Changing an antibody Fv against a bacterial HTH HARE-type domain-containing protein

Target sequence: MYAKTEAAYLILKDYKKPLHVREIIRIALANGMFETKGKTPELSLSASIYSENKLRTQKGESLRFCRIGKETWGLIEWGLEPIKPKVSKWVRRG

Starting heavy (HC) and light (LC) variable domains, each numbered sequentially: VH: EVQLQESGPSLVKPSQTLSLTCSVTGDSSTFIAWSWIRKFPGNKLEYMGYIGPRGNTKYHPSLKSRISITRDTSKNQHYLQLSSVTTEDTATYYCANILLEYWGEGTLVTVSA VL: DIVLTQSPATLSVTPGDSVSLSCRASQSISDDLHWYQQKSHESPRLLIKYASTLVSGIPSRFSGSGSGTDFTLSINSVETEDFGMYFCQQEKSWPWTFGGGTKLEIK

Modelled complex:
Amino acid sequence: MYAKTEAAYLILKDYKKPLHVREIIRIALANGMFETKGKTPELSLSASIYSENKLRTQKGESLRFCRIGKETWGLIEWGLEPIKPKVSKWVRRG
Amino acid sequence: EVQLQESGPSLVKPSQTLSLTCSVTGDSSTFIAWSWIRKFPGNKLEYMGYIGPRGNTKYHPSLKSRISITRDTSKNQHYLQLSSVTTEDTATYYCANILLEYWGEGTLVTVSA
Amino acid sequence: DIVLTQSPATLSVTPGDSVSLSCRASQSISDDLHWYQQKSHESPRLLIKYASTLVSGIPSRFSGSGSGTDFTLSINSVETEDFGMYFCQQEKSWPWTFGGGTKLEIK
Repeated sequence: MYAKTEAAYLILKDYKKPLHVREIIRIALANGMFETKGKTPELSLSASIYSENKLRTQKGESLRFCRIGKETWGLIEWGLEPIKPKVSKWVRRG
Repeated sequence: EVQLQESGPSLVKPSQTLSLTCSVTGDSSTFIAWSWIRKFPGNKLEYMGYIGPRGNTKYHPSLKSRISITRDTSKNQHYLQLSSVTTEDTATYYCANILLEYWGEGTLVTVSA
Repeated sequence: DIVLTQSPATLSVTPGDSVSLSCRASQSISDDLHWYQQKSHESPRLLIKYASTLVSGIPSRFSGSGSGTDFTLSINSVETEDFGMYFCQQEKSWPWTFGGGTKLEIK
């Protein structure tokens, strides 16, 4: 059993291409990497990815996930740029 | 390049077990799960089930008592067994990856006395 | 099981015509609907995923729309290579199911 973001990371790394969150979930479930009990597992996975990115930003750590399009994620280690800039940039007032 | 090819008998008698092999080449992914789909006369498609790399399976509820999907990773092959067949199991059988992006050529299996 | 109803069953057109194929779900499937083409003696080919996302390598004359229960596959200016069967498929709820298909044929 894997944490949702670890499953997503391993799946993206193995498939070597951006995937839709529902494709990630389908692969993860087919591999037995995690179970889902909710009706919207794609929202749960998305929330987990955003939470990880937020926590890593707060800790000054490098991000793993980059949103490429609608509900579609890739890995920053592939040389991708995040669609959304860091929120702290505009919060830092002079 | 991922390629899939179904093989097995084209004629099976009622009450016997239908057995098919899917051979996969050109893929080295760790997390690929493989599907079996069939197309009946009259163009009706049915998703039969899948098997993951750890051997976990999921089957269509109507087939649960008769279907078995297994695999041999050393041969890069996956197998479909469907027991107690009737003429209603006559169909073209396809294997595909779980995302249904790559399909085999299909093999027609006729169930006839 | 979620039933997908495709209409019309057969659509006869002349190359150059623009057409729309309908798929209706028996309950909401959000946008978890995919479209496939199958020509004679070929395997199914994925065209559109998640109602409106065109698969890489598929001509831009194909497009998809809809959400919930009503979905449409559109082909702008049909070409001779487009004739064949078209199927919709849902992956919102197990078992995953296909529609009965629409045959696109030359008039």

All structures and effects described here were computed by a predictive model, not measured.

Round 1 combined HC S29D, HC L99M and LC K92R. HC Ser29 had hydrogen-bonded to target Asp14, HC Leu99 had rested against target Glu23 and Ile27, and LC Lys92 had grazed target Lys39. The set was predicted to be severely damaging, and the starting Fv remained the working design. No reliable binding geometry emerged. An aspartate beside target Asp14 could have caused repulsion, but no change was tested alone.

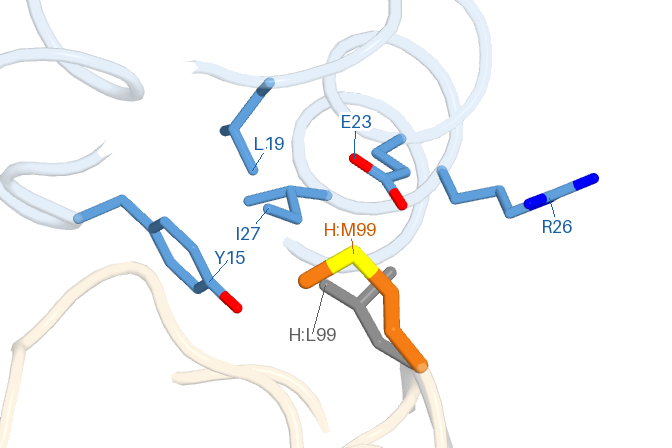
HC L99M near target Glu23 and Ile27, with the old side chain in gray, the new one in orange and target residues in blue. Only one of the repeated predictions is pictured each time, with dashes for its possible hydrogen bonds; some don't hold up in repeat predictions, and the text doesn't count them.

Round 2 made LC Y50W in CDR-L2, where the tyrosine had lain against target His20, Arg22 and Glu23. This was predicted to be damaging and was dropped. Tryptophan touched the same three residues and LC Glu91 gained a backbone hydrogen bond to target Arg26, but HC Glu101 now sat near target Glu23. The larger ring may have shifted the interface, bringing these two negative charges together.

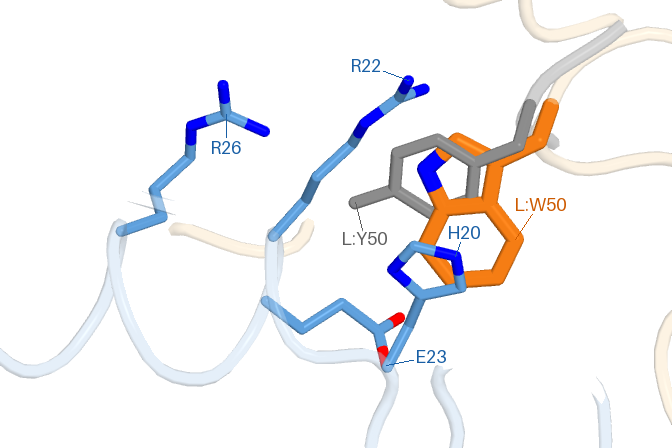
LC Y50W with target His20, Arg22, Glu23 and Arg26.

Round 3 brought together HC Y50F, P53V and I98Y, whose original side chains had contacted target Ala30, Asn31 and Arg26, respectively. The prediction was of severe damage, so none was kept. The complex could not be placed with confidence. A bulky tyrosine might have crowded target Arg26, although the other changes could equally have been responsible.

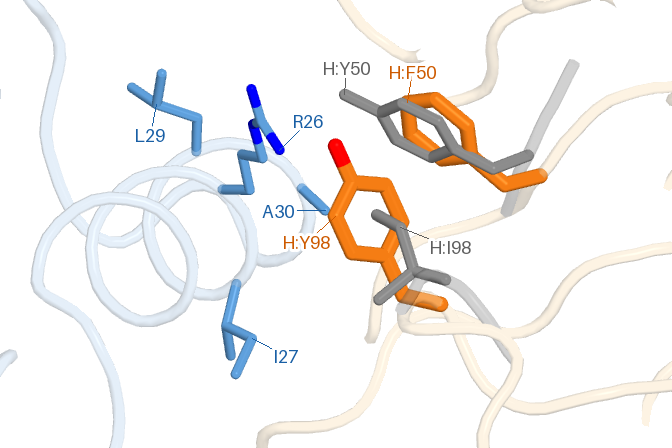
HC I98Y and Y50F with target Arg26, Ile27, Leu29 and Ala30.

In round 4 the changes were HC T30D, HC A33L and LC Y50H. HC Thr30 had made backbone and side-chain hydrogen bonds to target Asp14, HC Ala33 had brushed target Ala30, and LC Tyr50 had covered target His20, Arg22 and Glu23. Predicted to be highly damaging, the trio was discarded. It yielded no trustworthy pose. As in round 1, an acid had been placed next to target Asp14, a plausible but unproven cause.

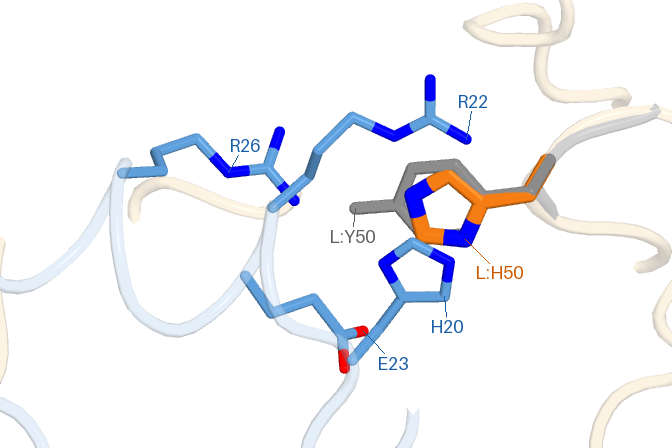
LC Y50H, laid onto the earlier design's pose, with target His20, Arg22, Glu23 and Arg26.

Round 5 tested HC L99W, enlarging the CDR-H3 leucine that met target Glu23 and Ile27. It was predicted to be damaging, and leucine stayed. The tryptophan additionally reached target Tyr15 and Leu19 and hydrogen-bonded to the Glu23 backbone, while the LC gained polar contacts with target Arg26. However, HC Ser29 lost its hydrogen bond to target Asp14. Perhaps so large a ring could fit only by disturbing contacts elsewhere.

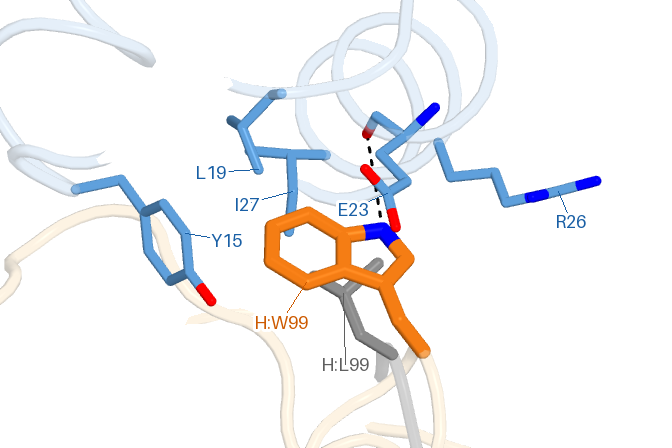
HC L99W with target Tyr15, Leu19, Glu23, Arg26 and Ile27.

Round 6 paired HC I32W with LC E91D. HC Ile32 had only skimmed target Tyr15, whereas LC Glu91 had lain along target Arg26 and formed a salt bridge with it. The pair proved damaging in the prediction and was set aside. HC Trp32 settled against target Tyr15 and LC Asp91 kept the salt bridge, but HC Phe31 lost its backbone hydrogen bond to target Asp14. Either the larger ring or the shorter acid could have strained the fit.

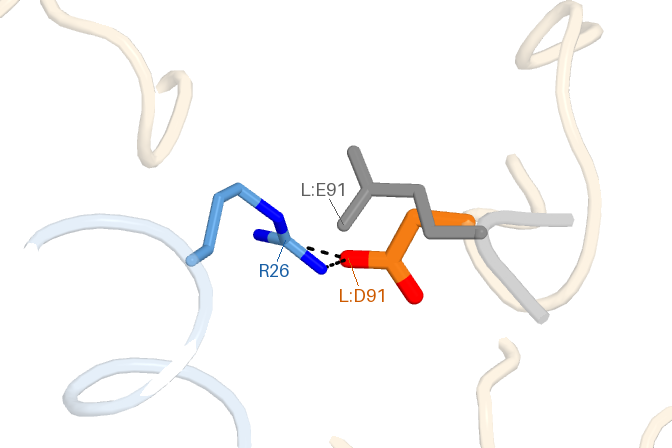
LC E91D with target Arg26.

Round 7 tried LC Y50L at the tyrosine spanning target His20, Arg22 and Glu23. The predicted effect was damaging, and tyrosine was retained. Leucine reached only target His20, and HC Glu101 again approached target Glu23. Together with round 2, this suggested that tyrosine's size and flat shape suited the patch better than a larger ring or a smaller aliphatic group.

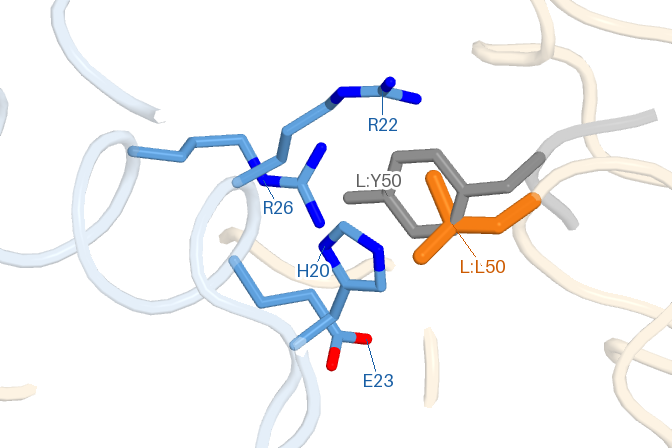
LC Y50L with target His20, Arg22, Glu23 and Arg26.

Round 8 joined HC N56M to LC Y50Q. HC Asn56 had hydrogen-bonded to the backbone of target Ala30, and LC Tyr50 had contacted target His20, Arg22 and Glu23. The combination was predicted to be very damaging and went no further. No dependable pose was found. Methionine cannot donate a side-chain hydrogen bond and glutamine lacks a ring, so either loss could have mattered.

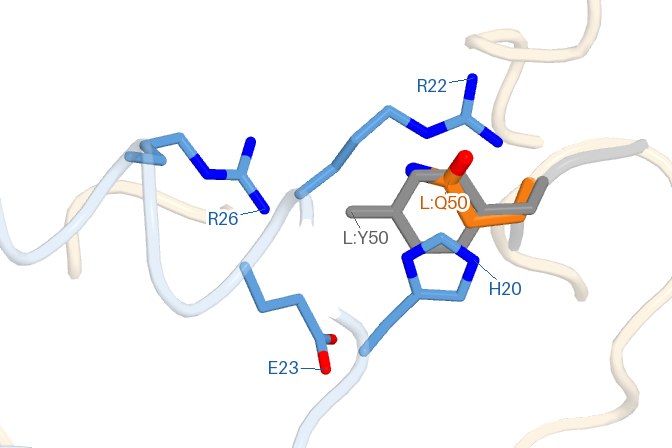
LC Y50Q, laid onto the earlier design's pose, with target His20, Arg22, Glu23 and Arg26.

Round 9 introduced LC D32E, lengthening a CDR-L1 acid that sat against target Arg22. This was predicted to be damaging, leaving the working design unchanged. Glutamate formed a salt bridge with target Arg22 but also came close to target Glu42. Repulsion there probably outweighed the new attraction.

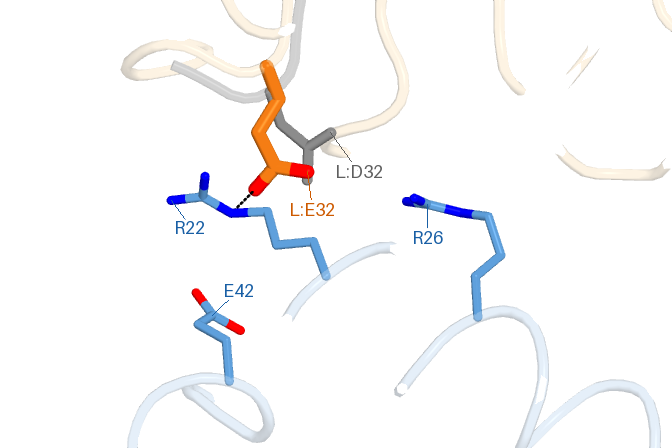
LC D32E with target Arg22, Arg26 and Glu42.

Round 10 combined HC I32W, P53L and E101D. HC Ile32 had just reached target Tyr15, HC Pro53 had leaned on target Asn31, and HC Glu101 had formed a salt bridge with target Lys17. The set was predicted to be advantageous and became the working design. HC Trp32 now nestled against target Leu10, Ile11, Asp14, Asn31 and Met33, hydrogen-bonding to Asp14, while HC Phe31 lost its packing on target Asn31. HC Leu53 added a backbone hydrogen bond to target Asn31, and HC Asp101 hydrogen-bonded to target Tyr15. Fuller coverage of this partly hydrophobic surface may have helped, but I32W had also appeared in round 6 and could not be credited alone.

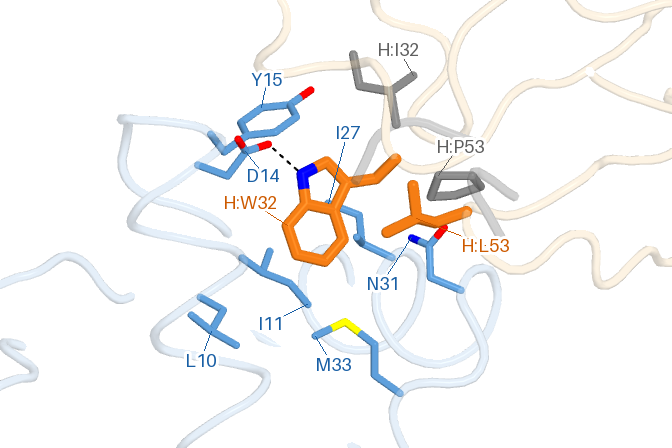
HC I32W and P53L with target Leu10, Ile11, Asp14, Tyr15, Ile27, Asn31 and Met33.

Round 11 made HC T30S and Y102I. In the new working design, HC Thr30 had only grazed target Tyr15, and HC Tyr102 had lightly touched target Tyr15 and Lys17. The pair was predicted to be tolerated, with no clear gain, and was not adopted. Serine brushed target Asp14 and isoleucine made no lasting contact, suggesting that little had depended on either side chain at this stage.

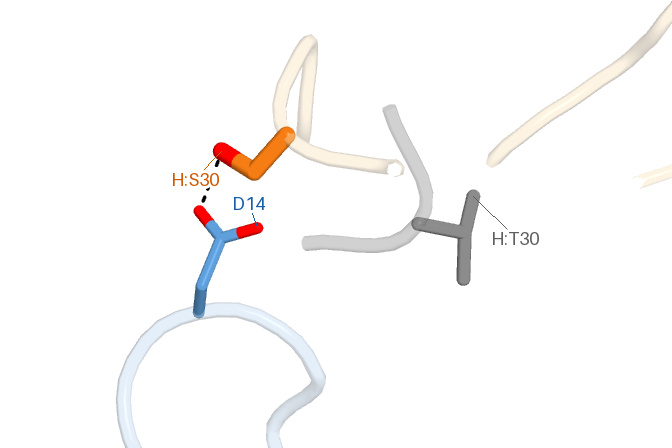
HC T30S near target Asp14, with the old binder laid onto the new pose.

Round 12 changed two charged residues with LC D31S and K49Q. LC Asp31 had formed a salt bridge with target Arg22, and the framework residue LC Lys49 another with target Glu23. Severe damage was predicted, and both charges stayed. Serine scarcely reached target Arg22, while glutamine kept only a hydrogen bond to target Glu23. Losing charge complementarity along this helix was the likely cause, though the share of each bridge was unknown.

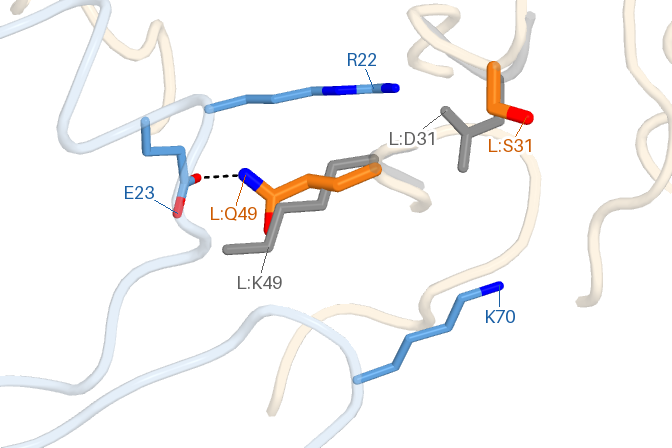
LC K49Q and D31S with target Arg22, Glu23 and Lys70.

Round 13 tested LC W96Q in CDR-L3, where the ring had rested on target Arg26. The change was tolerated in the prediction but was not carried forward. Glutamine had no steady contact with the target, and HC Tyr102 gained a hydrogen bond to target Lys17. Either the ring contributed little or the new bond offset its loss.

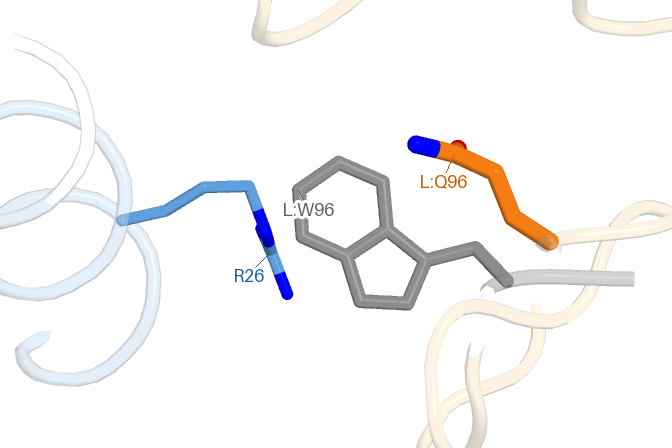
LC W96Q with target Arg26.

Round 14 made HC N97V at a CDR-H3 residue in only glancing contact with target Tyr15. It was predicted to be neutral, so asparagine remained. Valine touched target Tyr15 just as lightly, which probably explained why polarity made little difference here.

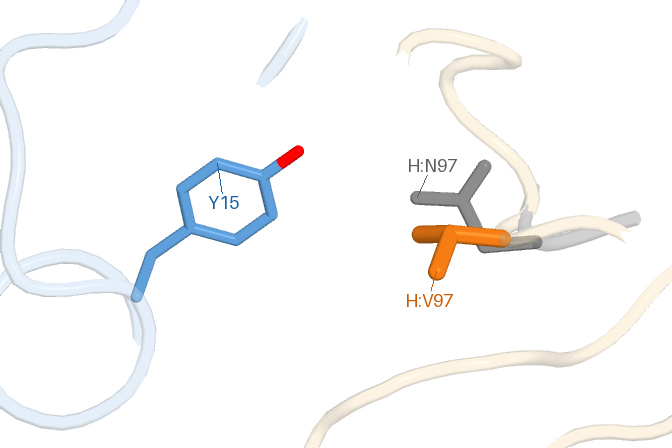
HC N97V with target Tyr15.

Round 15 tried HC N56R in CDR-H2. The asparagine had hydrogen-bonded to the backbone of target Ala30 and contacted Asn31. Predicted to be advantageous, the change entered the working design. Arginine hydrogen-bonded to the backbone of target Leu29 and lay across Asn31 and Gly32. A long hydrogen-bond donor plausibly suited the exposed carbonyls at this helix end. The gain came despite lost contacts elsewhere, including the hydrogen bonds from HC Arg54 to target Gly32 and from HC Asp101 to target Tyr15.

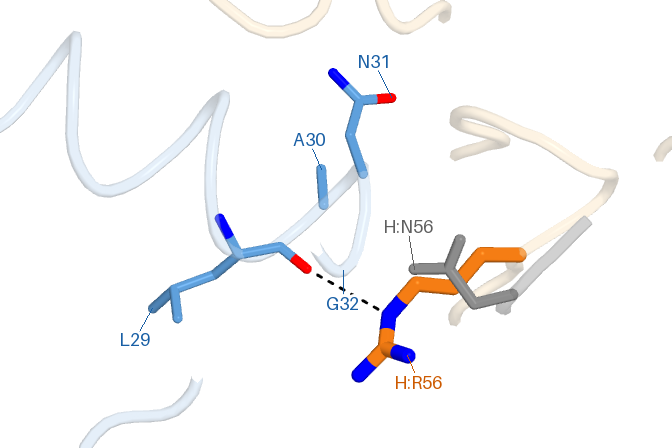
HC N56R with target Leu29, Ala30, Asn31 and Gly32.

Round 16 paired HC S29P with HC L99I. HC Ser29 had sat against target Asp14, and HC Leu99 against target Tyr15, Glu23 and Ile27. The two were predicted to be advantageous together and were kept. Proline made only faint contact with target Asp14, while isoleucine retained leucine's partners. HC Asp101 gave up a salt bridge with target Lys17 but regained its hydrogen bond to Tyr15, and HC Tyr102 packed against target Tyr15 and hydrogen-bonded to Lys17. Subtle reshaping of the loops may have been responsible, though neither change was isolated.

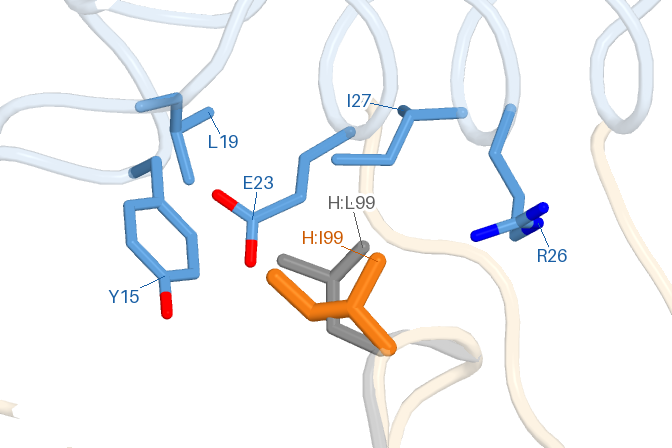
HC L99I with target Tyr15, Leu19, Glu23, Arg26 and Ile27.

The best design carried HC S29P, I32W, P53L, N56R, L99I and E101D with an unchanged LC. It had a confidently modelled interface and was predicted to be far better than the start.

Final sequences: VH: EVQLQESGPSLVKPSQTLSLTCSVTGDSPTFWAWSWIRKFPGNKLEYMGYIGLRGRTKYHPSLKSRISITRDTSKNQHYLQLSSVTTEDTATYYCANIILDYWGEGTLVTVSA VL: DIVLTQSPATLSVTPGDSVSLSCRASQSISDDLHWYQQKSHESPRLLIKYASTLVSGIPSRFSGSGSGTDFTLSINSVETEDFGMYFCQQEKSWPWTFGGGTKLEIK

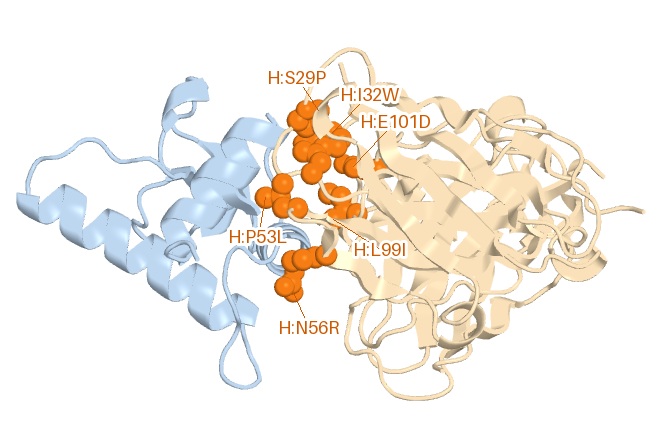
The whole final complex, with the target in pale blue, the binder in pale orange and side chains that differ from the start as orange spheres.

On the LC side, the predictions favored complementary charges: Asp31 and Asp32 facing target Arg22, Lys49 facing target Glu23, and Glu91 facing target Arg26. They also preferred LC Tyr50 over target His20, Arg22 and Glu23, where both tested single replacements did worse.

On the HC side, the favored design placed aromatic Phe31 and Trp32 around target Leu10, Asp14, Tyr15 and Met33, and medium-sized aliphatic residues at 53, 98 and 99 against target Asn31, Arg26 and Ile27, respectively. HC Asp101 and Tyr102 supplied hydrogen bonds to target Tyr15 and Lys17. The long donor HC Arg56, which ended up bonded to the target Ala30 backbone, was the only change shown to help on its own.

The predictions argued against tryptophan at HC 99, a longer acid at LC 32 near target Glu42, and neutralizing LC Asp31 and Lys49 together. Acids at HC 29 or 30, beside target Asp14, were also suspect, although they were tested only in combinations.